The target is an HTH domain-containing protein from Bacteroidaceae, or possibly one domain of it.

Target sequence: MNTLVQLHRILELHQLIRSERTGHYTDLAAKLHVSVRTISNYFDELREMGAKIGFDELHTTYYYKNGFDMVYRFEIKVSSTEDNMLREEPTRISDG

Starting nanobody, numbered sequentially along the chain: QVQLVESGGGSVQAGGSLRLSCAASGNNFPLFIMGWFRQGPGKEREGVASILLVKSKTYYTDSVKGRFTISQDNAKNTIYLQMNSLKPEDTAMYFCAGDRGIDPGPLDVEDYKYWGRGTQVTVSS

A model of the two together, with the target as the first chain:
Amino acid sequence: MNTLVQLHRILELHQLIRSERTGHYTDLAAKLHVSVRTISNYFDELREMGAKIGFDELHTTYYYKNGFDMVYRFEIKVSSTEDNMLREEPTRISDG
Amino acid sequence: QVQLVESGGGSVQAGGSLRLSCAASGNNFPLFIMGWFRQGPGKEREGVASILLVKSKTYYTDSVKGRFTISQDNAKNTIYLQMNSLKPEDTAMYFCAGDRGIDPGPLDVEDYKYWGRGTQVTVSS
Repeated sequence: MNTLVQLHRILELHQLIRSERTGHYTDLAAKLHVSVRTISNYFDELREMGAKIGFDELHTTYYYKNGFDMVYRFEIKVSSTEDNMLREEPTRISDG
Repeated sequence: QVQLVESGGGSVQAGGSLRLSCAASGNNFPLFIMGWFRQGPGKEREGVASILLVKSKTYYTDSVKGRFTISQDNAKNTIYLQMNSLKPEDTAMYFCAGDRGIDPGPLDVEDYKYWGRGTQVTVSS
């Protein structure tokens, strides 16, 4: 299972906890198509990042006790046709 | 609602062994963690051992490492505490506890919602 799939699943779990729509951990396992052991590992990873996670028995959901939020930003760009007309490419990074 | 019932307490001479059991009932909602706590005469309740039920990951307070072993039987919704090489300072009321959250310390009394009534362990010299 590649690292990008694991990251996507952890981010999806984070959003479910933040929006308080998780169900029990067995429901999370079904939603994310992983084992309950994997859900437990994801909880450990979130806690290592500083999350404090409780369980609301009335609403059947995990939630963050401490306002934890993950802000993750990356950018994927594809050069426009005008940029590609110059055909400029670095052959390699020279800082080896 | 979860009910926790301990058994296996008693009196034993120093160096002896006891095995405690804690059965969980009424568990339409699975617990995430269970553990053993103890309270000696004139002392505060303290964590002894706990186990994450999904991963079977165990935690022990330092004074019992190498002597006590926590284990589980998920088919019976039961955890155990095997206590070997018992010392007079192990004398205490032993409580089973459980919780559905994973916050924060696995041996912290404040973090467990469900508690048994306790079973007495007495170790004589």

Every structure here is a computed model, and every binding outcome is a prediction, not a measurement.

## Variant 1: F32N/D103M

The starting nanobody is our first template, the design to beat. It has no reliable pose on the target, so we can't assign contacts to F32 in CDR1 or D103 in CDR3. For F32N/D103M, the model expects binding to fall. The pose stays uncertain, leaving no structural explanation.

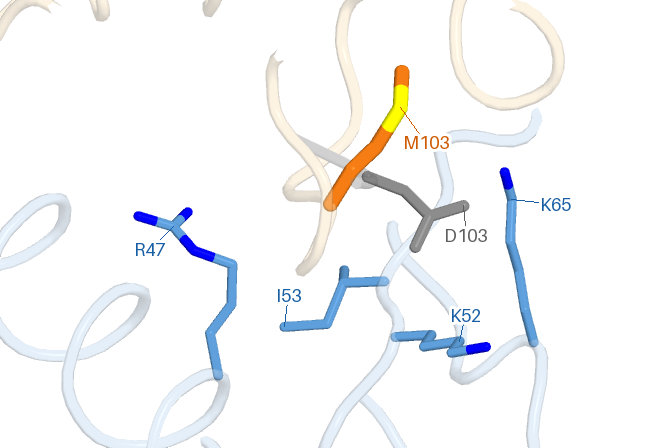
D103M near target R47, K52, I53 and K65, with the old side chain in gray, the new one in orange and target residues in blue. In every panel, a dashed line is a polar contact in that particular model; the text follows the consensus of the predictions, so the two can differ.

## Variant 2: F29W/L31A

These mutations enlarge one hydrophobic CDR1 residue and trim another, neither with known contacts. The change seems to do nothing for predicted binding, and the nanobody still doesn't settle into place.

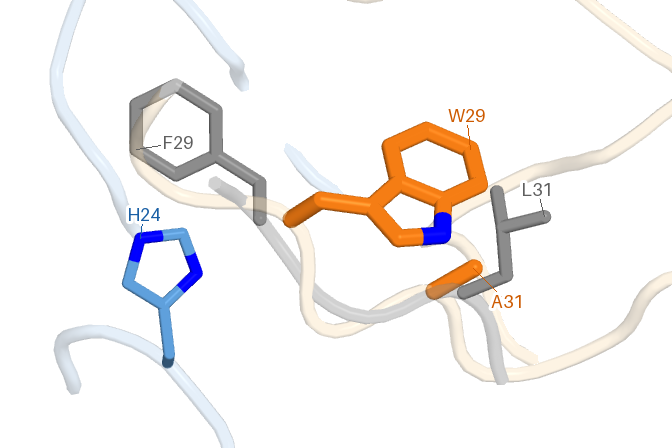
F29W/L31A with target H24.

## Variant 3: R100Y/G101W

Two aromatics replace an arginine and a glycine in the unplaced CDR3. The modeled complex binds about as tightly as the template's. Contacts do appear: Y100 lies against target H24, F55 and E57, and W101 meets target I53. They bring no clear gain, so the template stays.

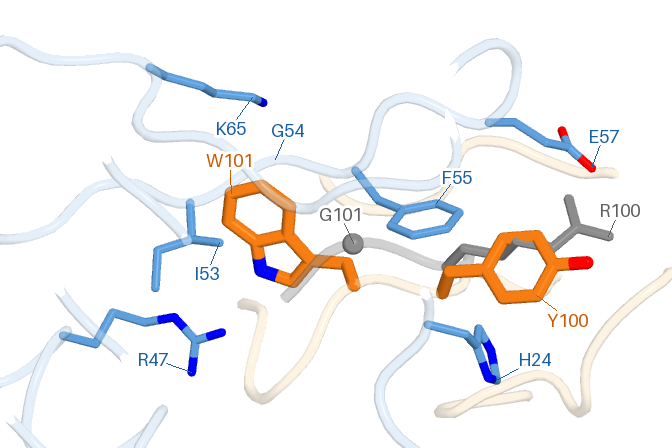
R100Y/G101W with target H24, R47, I53, G54, F55, E57 and K65.

## Variant 4: I102M

Here CDR3's branched I102, with no established partner, becomes a flexible methionine. Against the template, this variant ties on predicted affinity. Its pose remains unresolved.

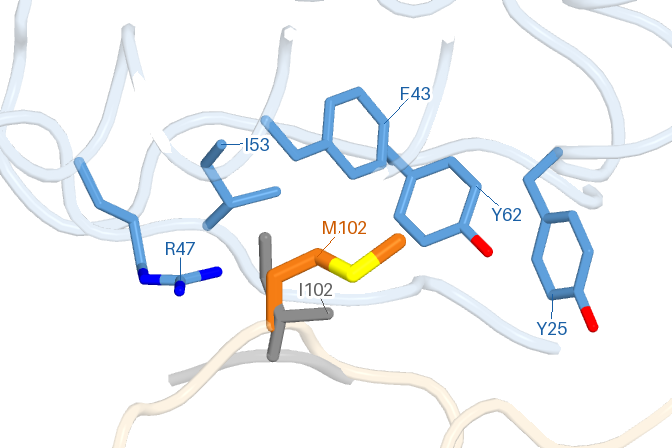
I102M with target Y25, F43, R47, I53 and Y62.

## Variant 5: R100I/P104W

Both mutations put large hydrophobic side chains at CDR3 positions with no defined contacts. The model expects binding to hold. I100 touches target F55 and makes a backbone hydrogen bond to target Y62, while W104 rests on target R47. Again, contacts alone don't amount to an improvement.

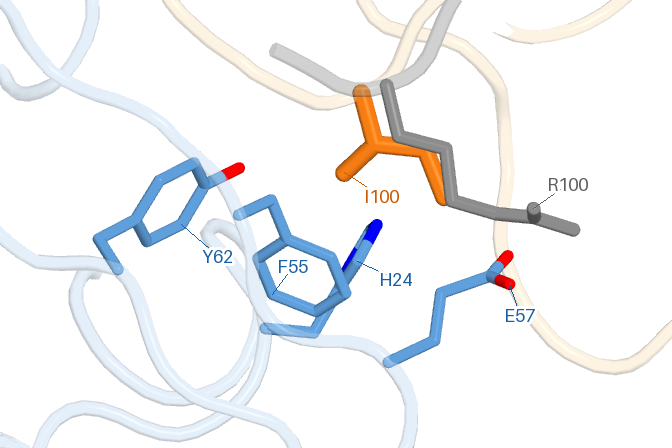
R100I with target H24, F55, E57 and Y62.

## Variant 6: G101P

G101, also unplaced, is as flexible as a residue gets, and proline is the most constrained. The change seems to hurt predicted binding. Proline may forbid a shape CDR3 needs, but there is no trustworthy pose to check that against.

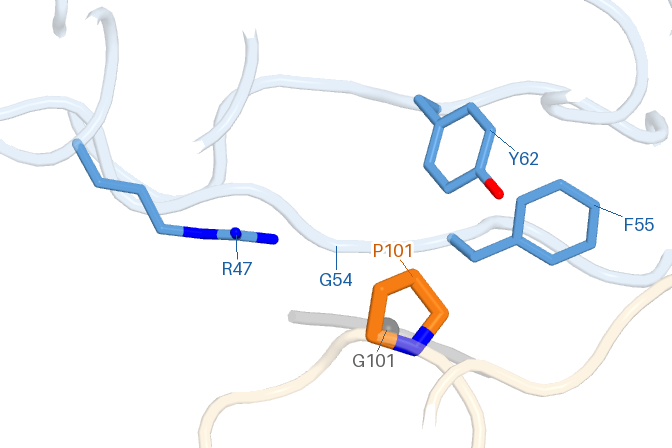
G101P with target R47, G54, F55 and Y62.

## Variant 7: R100M/D103Q

This pair removes two opposite charges from CDR3, neither with a known partner. The complex is predicted to be about as tight as the template's. M100 behaves like I100, touching target F55 and bonding to target Y62 through its backbone. Q103 finds no lasting contact.

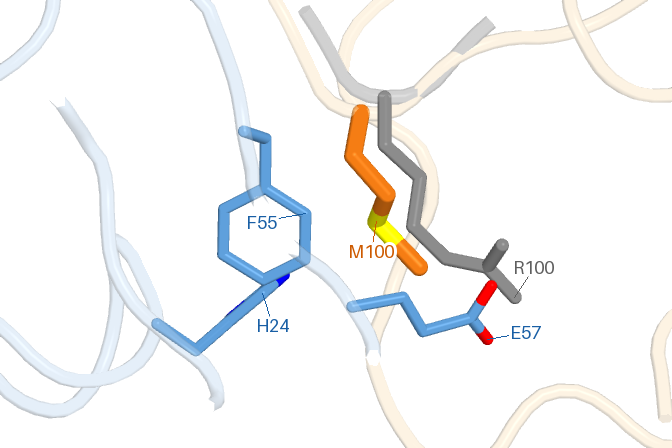
R100M with target H24, F55 and E57.

## Variant 8: F29N/R100F

Still working from the unplaced starting design, this variant removes a phenylalanine from CDR1 and adds one to CDR3. It wins on predicted affinity and becomes the template.

N29 sits against target H24. F100 combines what earlier substitutions achieved separately: tyrosine's reach across target H24, F55 and E57, and the backbone hydrogen bond to target Y62 seen with isoleucine and methionine. That combination plausibly anchors CDR3, though we can't divide the credit between the two mutations.

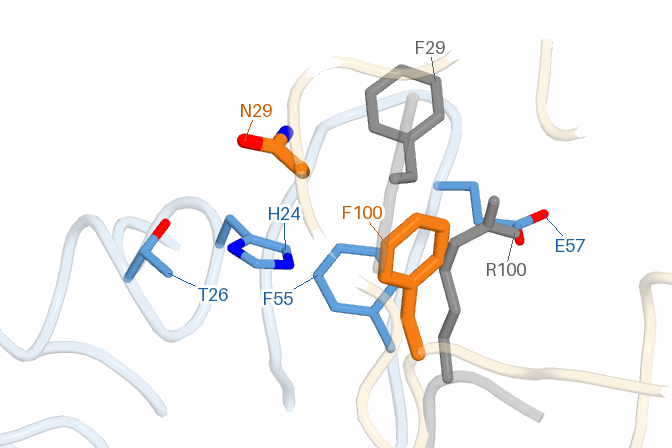
F29N/R100F with target H24, T26, F55 and E57.

## Variant 9: V54D/Y114R

In the new template, CDR2's V54 nestles against target Y25 and V36, and CDR3's Y114 both touches and hydrogen-bonds to target E57. For V54D/Y114R, the model expects binding to fall sharply.

The variant no longer has a dependable pose. Forcing aspartate's charge against a hydrophobic patch is a likely cost, and arginine may not reproduce tyrosine's fit despite complementing the glutamate's charge. Either or both could be responsible.

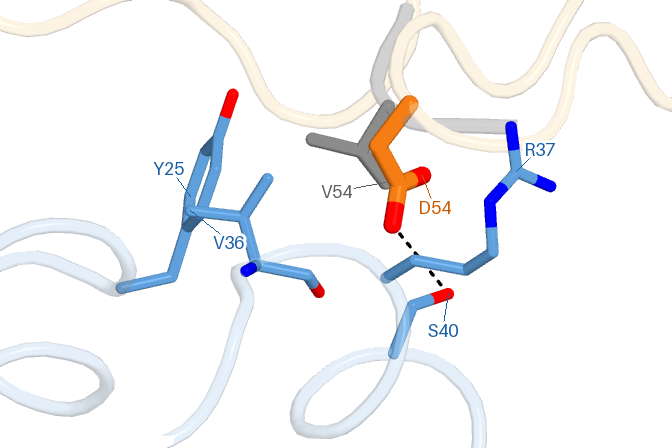
V54D with target Y25, V36, R37 and S40.

## Variant 10: F32Y

The nanobody's F32 packs against target Y25, S40 and F43, and tyrosine adds just a hydroxyl. The change seems to help predicted binding, so we carry it forward.

Y32 keeps all three contacts and adds a hydrogen bond to target S40, the likely source of the gain. A site lined by two rings and a serine suits an aromatic with a polar tip. Elsewhere, the nanobody's D103 trades a salt bridge with target K65 for contact with target K52.

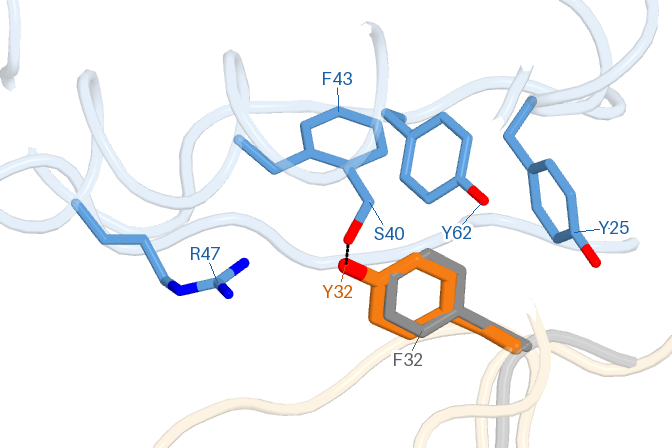
F32Y with target Y25, S40, F43, R47 and Y62.

## Variant 11: Y32F/I102P

This variant removes that hydroxyl and puts proline in place of I102, which leans on target R47. The modeled complex binds less tightly than the template's.

F32 keeps its packing but loses the bond to target S40, while P102 meets target F43, I53 and Y62. Given variant 10, the missing hydroxyl is a reasonable suspect. The proline's own effect is unclear.

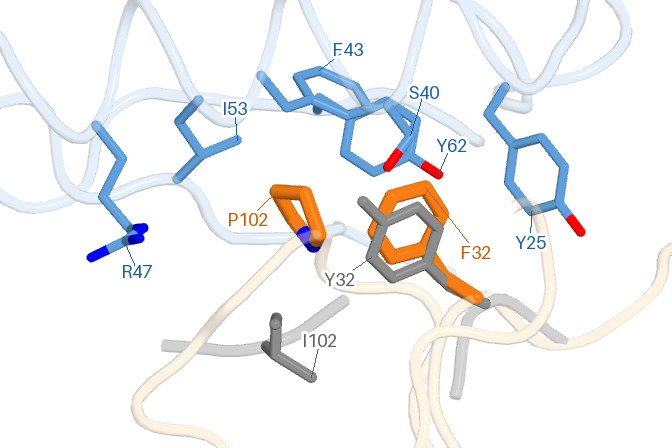
Y32F/I102P with target Y25, S40, F43, R47, I53 and Y62.

## Variant 12: F100V/K113R

In CDR3, F100 spans target H24, F55 and E57, and K113 forms a salt bridge with that same E57. Against the template, F100V/K113R loses on predicted affinity.

V100 keeps target F55 and the backbone bond to target Y62 but no longer reaches H24 or E57. R113 preserves the salt bridge and adds a hydrogen bond to the backbone of target F55. Other contacts shuffle, and the nanobody's P30 loses its backbone bond to target H24. Losing the broad ring probably matters most, though neither mutation is tested alone.

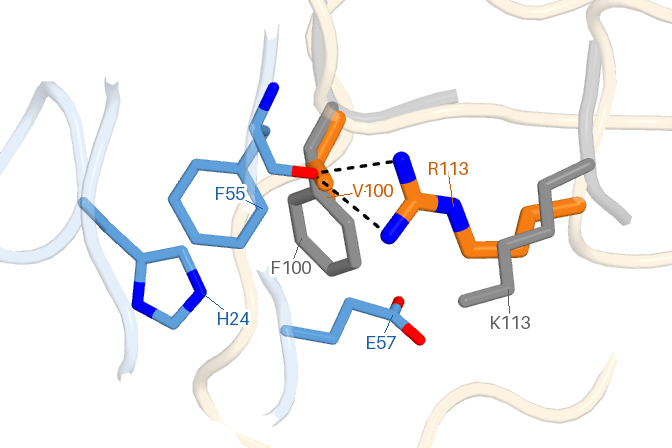
F100V/K113R with target H24, F55 and E57.

## Variant 13: G101A/I102P

The template's G101 has no consistent contact, and I102 still leans on target R47. For G101A/I102P, the model expects binding to rise. This is our new template.

A101 fits against target G54, whose lack of a side chain leaves room for a methyl. P102 packs on target F43, I53 and Y62 as in variant 11, and now also makes a backbone hydrogen bond to target R47. Both mutations restrict the backbone, so together they may hold CDR3 in a shape that fits. The gain belongs to the pair, with Y32 in place.

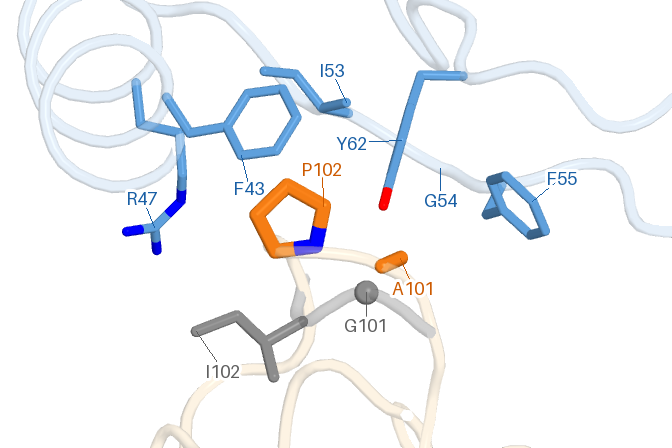
G101A/I102P with target F43, R47, I53, G54, F55 and Y62.

## Variant 14: N29S

Back in CDR1, N29 rests against target H24, and serine is a shorter polar alternative. The change seems to hurt predicted binding.

S29 keeps the contact and even adds a hydrogen bond to H24. But the neighboring P30 loses its packing and backbone bond there, shifting to target Y25 and T26. The new bond may come at the price of a less favorable loop position.

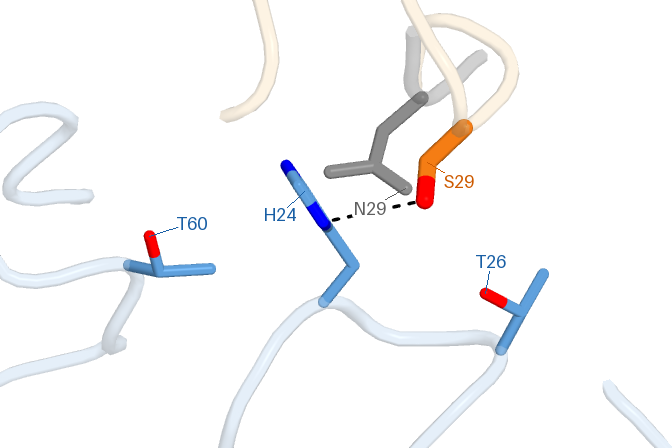
N29S with target H24, T26 and T60.

## Variant 15: L31N

CDR1's L31 hydrogen-bonds to target Y25 through its backbone, and asparagine is similar in size but polar. The modeled complex binds far less tightly than the template's.

N31 only grazes Y25. The nanobody's N29 also loses contact with target H24, and its K55 stops packing on target R37. Leucine may support the loop's shape, which would explain how a side-chain swap disrupts a backbone bond. L31A, paired with F29W, showed no such cost in variant 2, but that template had no settled pose to lose.

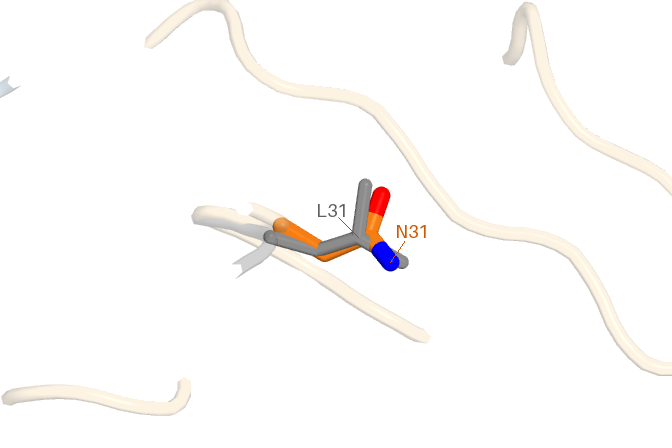
L31N, with no target residue close enough to be drawn.

## Variant 16: K55R

CDR2's K55 lies along target R37 and S40, hydrogen-bonds to N41 and forms a salt bridge with D44. Against the template, K55R ties on predicted affinity.

Arginine keeps all of these and adds a hydrogen bond to target S40. Either long, positive side chain appears to serve, and the template keeps lysine.

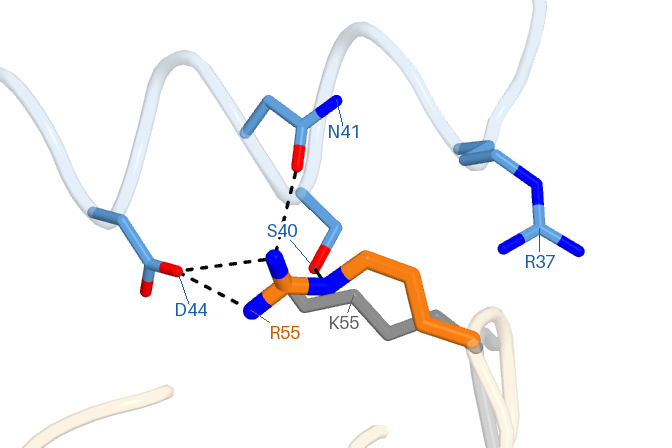
K55R with target R37, S40, N41 and D44.

## Variant 17: N29Y

This time N29, against target H24, becomes a much larger tyrosine. The model expects binding to hold. Y29 keeps that contact and reaches target T60, so there seems to be room for bulk but little reward for it. N29 stays.

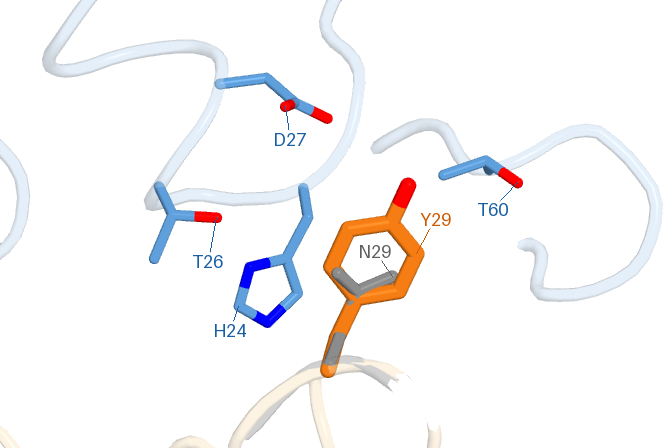
N29Y with target H24, T26, D27 and T60.

## Variant 18: P30E

CDR1's P30 packs against target H24 and bonds to it through the backbone. Glutamate is flexible and charged, and the change seems to hurt predicted binding badly.

E30 touches target H24 and T26 and hydrogen-bonds to T26, but the backbone bond to H24 disappears, as does N29's contact. Proline's rigidity probably keeps this stretch of CDR1 aligned with the target.

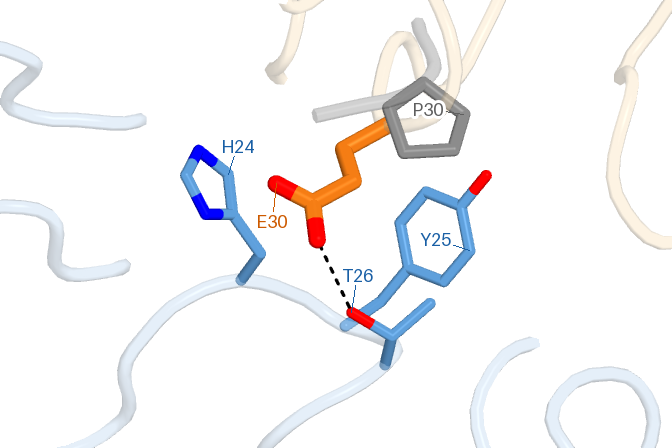
P30E with target H24, Y25 and T26.

## What the target wants

The best design is variant 13, which carries F29N/F32Y/R100F/G101A/I102P. Its predicted binding is far better than the starting nanobody's, with a moderately confident modeled interface.

Final sequence: QVQLVESGGGSVQAGGSLRLSCAASGNNNPLYIMGWFRQGPGKEREGVASILLVKSKTYYTDSVKGRFTISQDNAKNTIYLQMNSLKPEDTAMYFCAGDFAPDPGPLDVEDYKYWGRGTQVTVSS

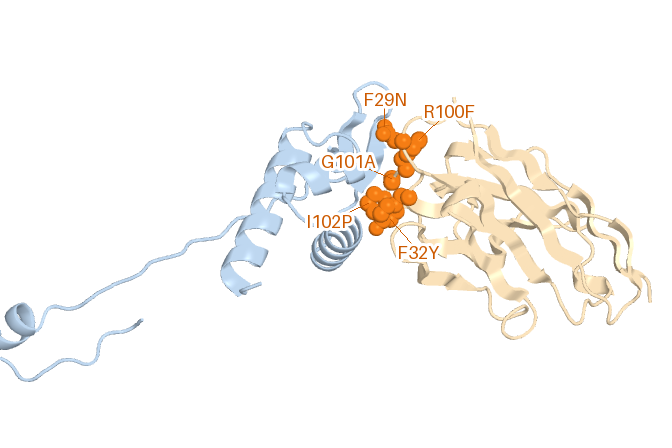
The final complex, with the target in pale blue, the nanobody in pale orange and side chains that differ from the start as orange spheres.

In CDR1, the predictions favor keeping P30 and L31, whose backbones bond to target H24 and Y25. Position 32 does best as tyrosine, packing on target Y25 and F43 while bonding to S40. Position 29 accepts asparagine or tyrosine, but serine fares worse.

In CDR2, they favor a hydrophobic V54 against target Y25 and V36, and lysine or arginine at 55 to pair with target D44.

In CDR3, they favor phenylalanine at 100 across target H24, F55 and E57, followed by the compact A101/P102 pair against target G54, F43, I53 and Y62. K113 and Y114 both engage target E57.

The changes to avoid, by these predictions, are P30E, L31N and the charged pair V54D/Y114R, with G101P and F100V/K113R also unfavorable where tried. An extra hydrogen bond is no guarantee here: it seems to pay off in Y32, where the existing packing survives, but not where CDR1 loses its backbone bond to target H24.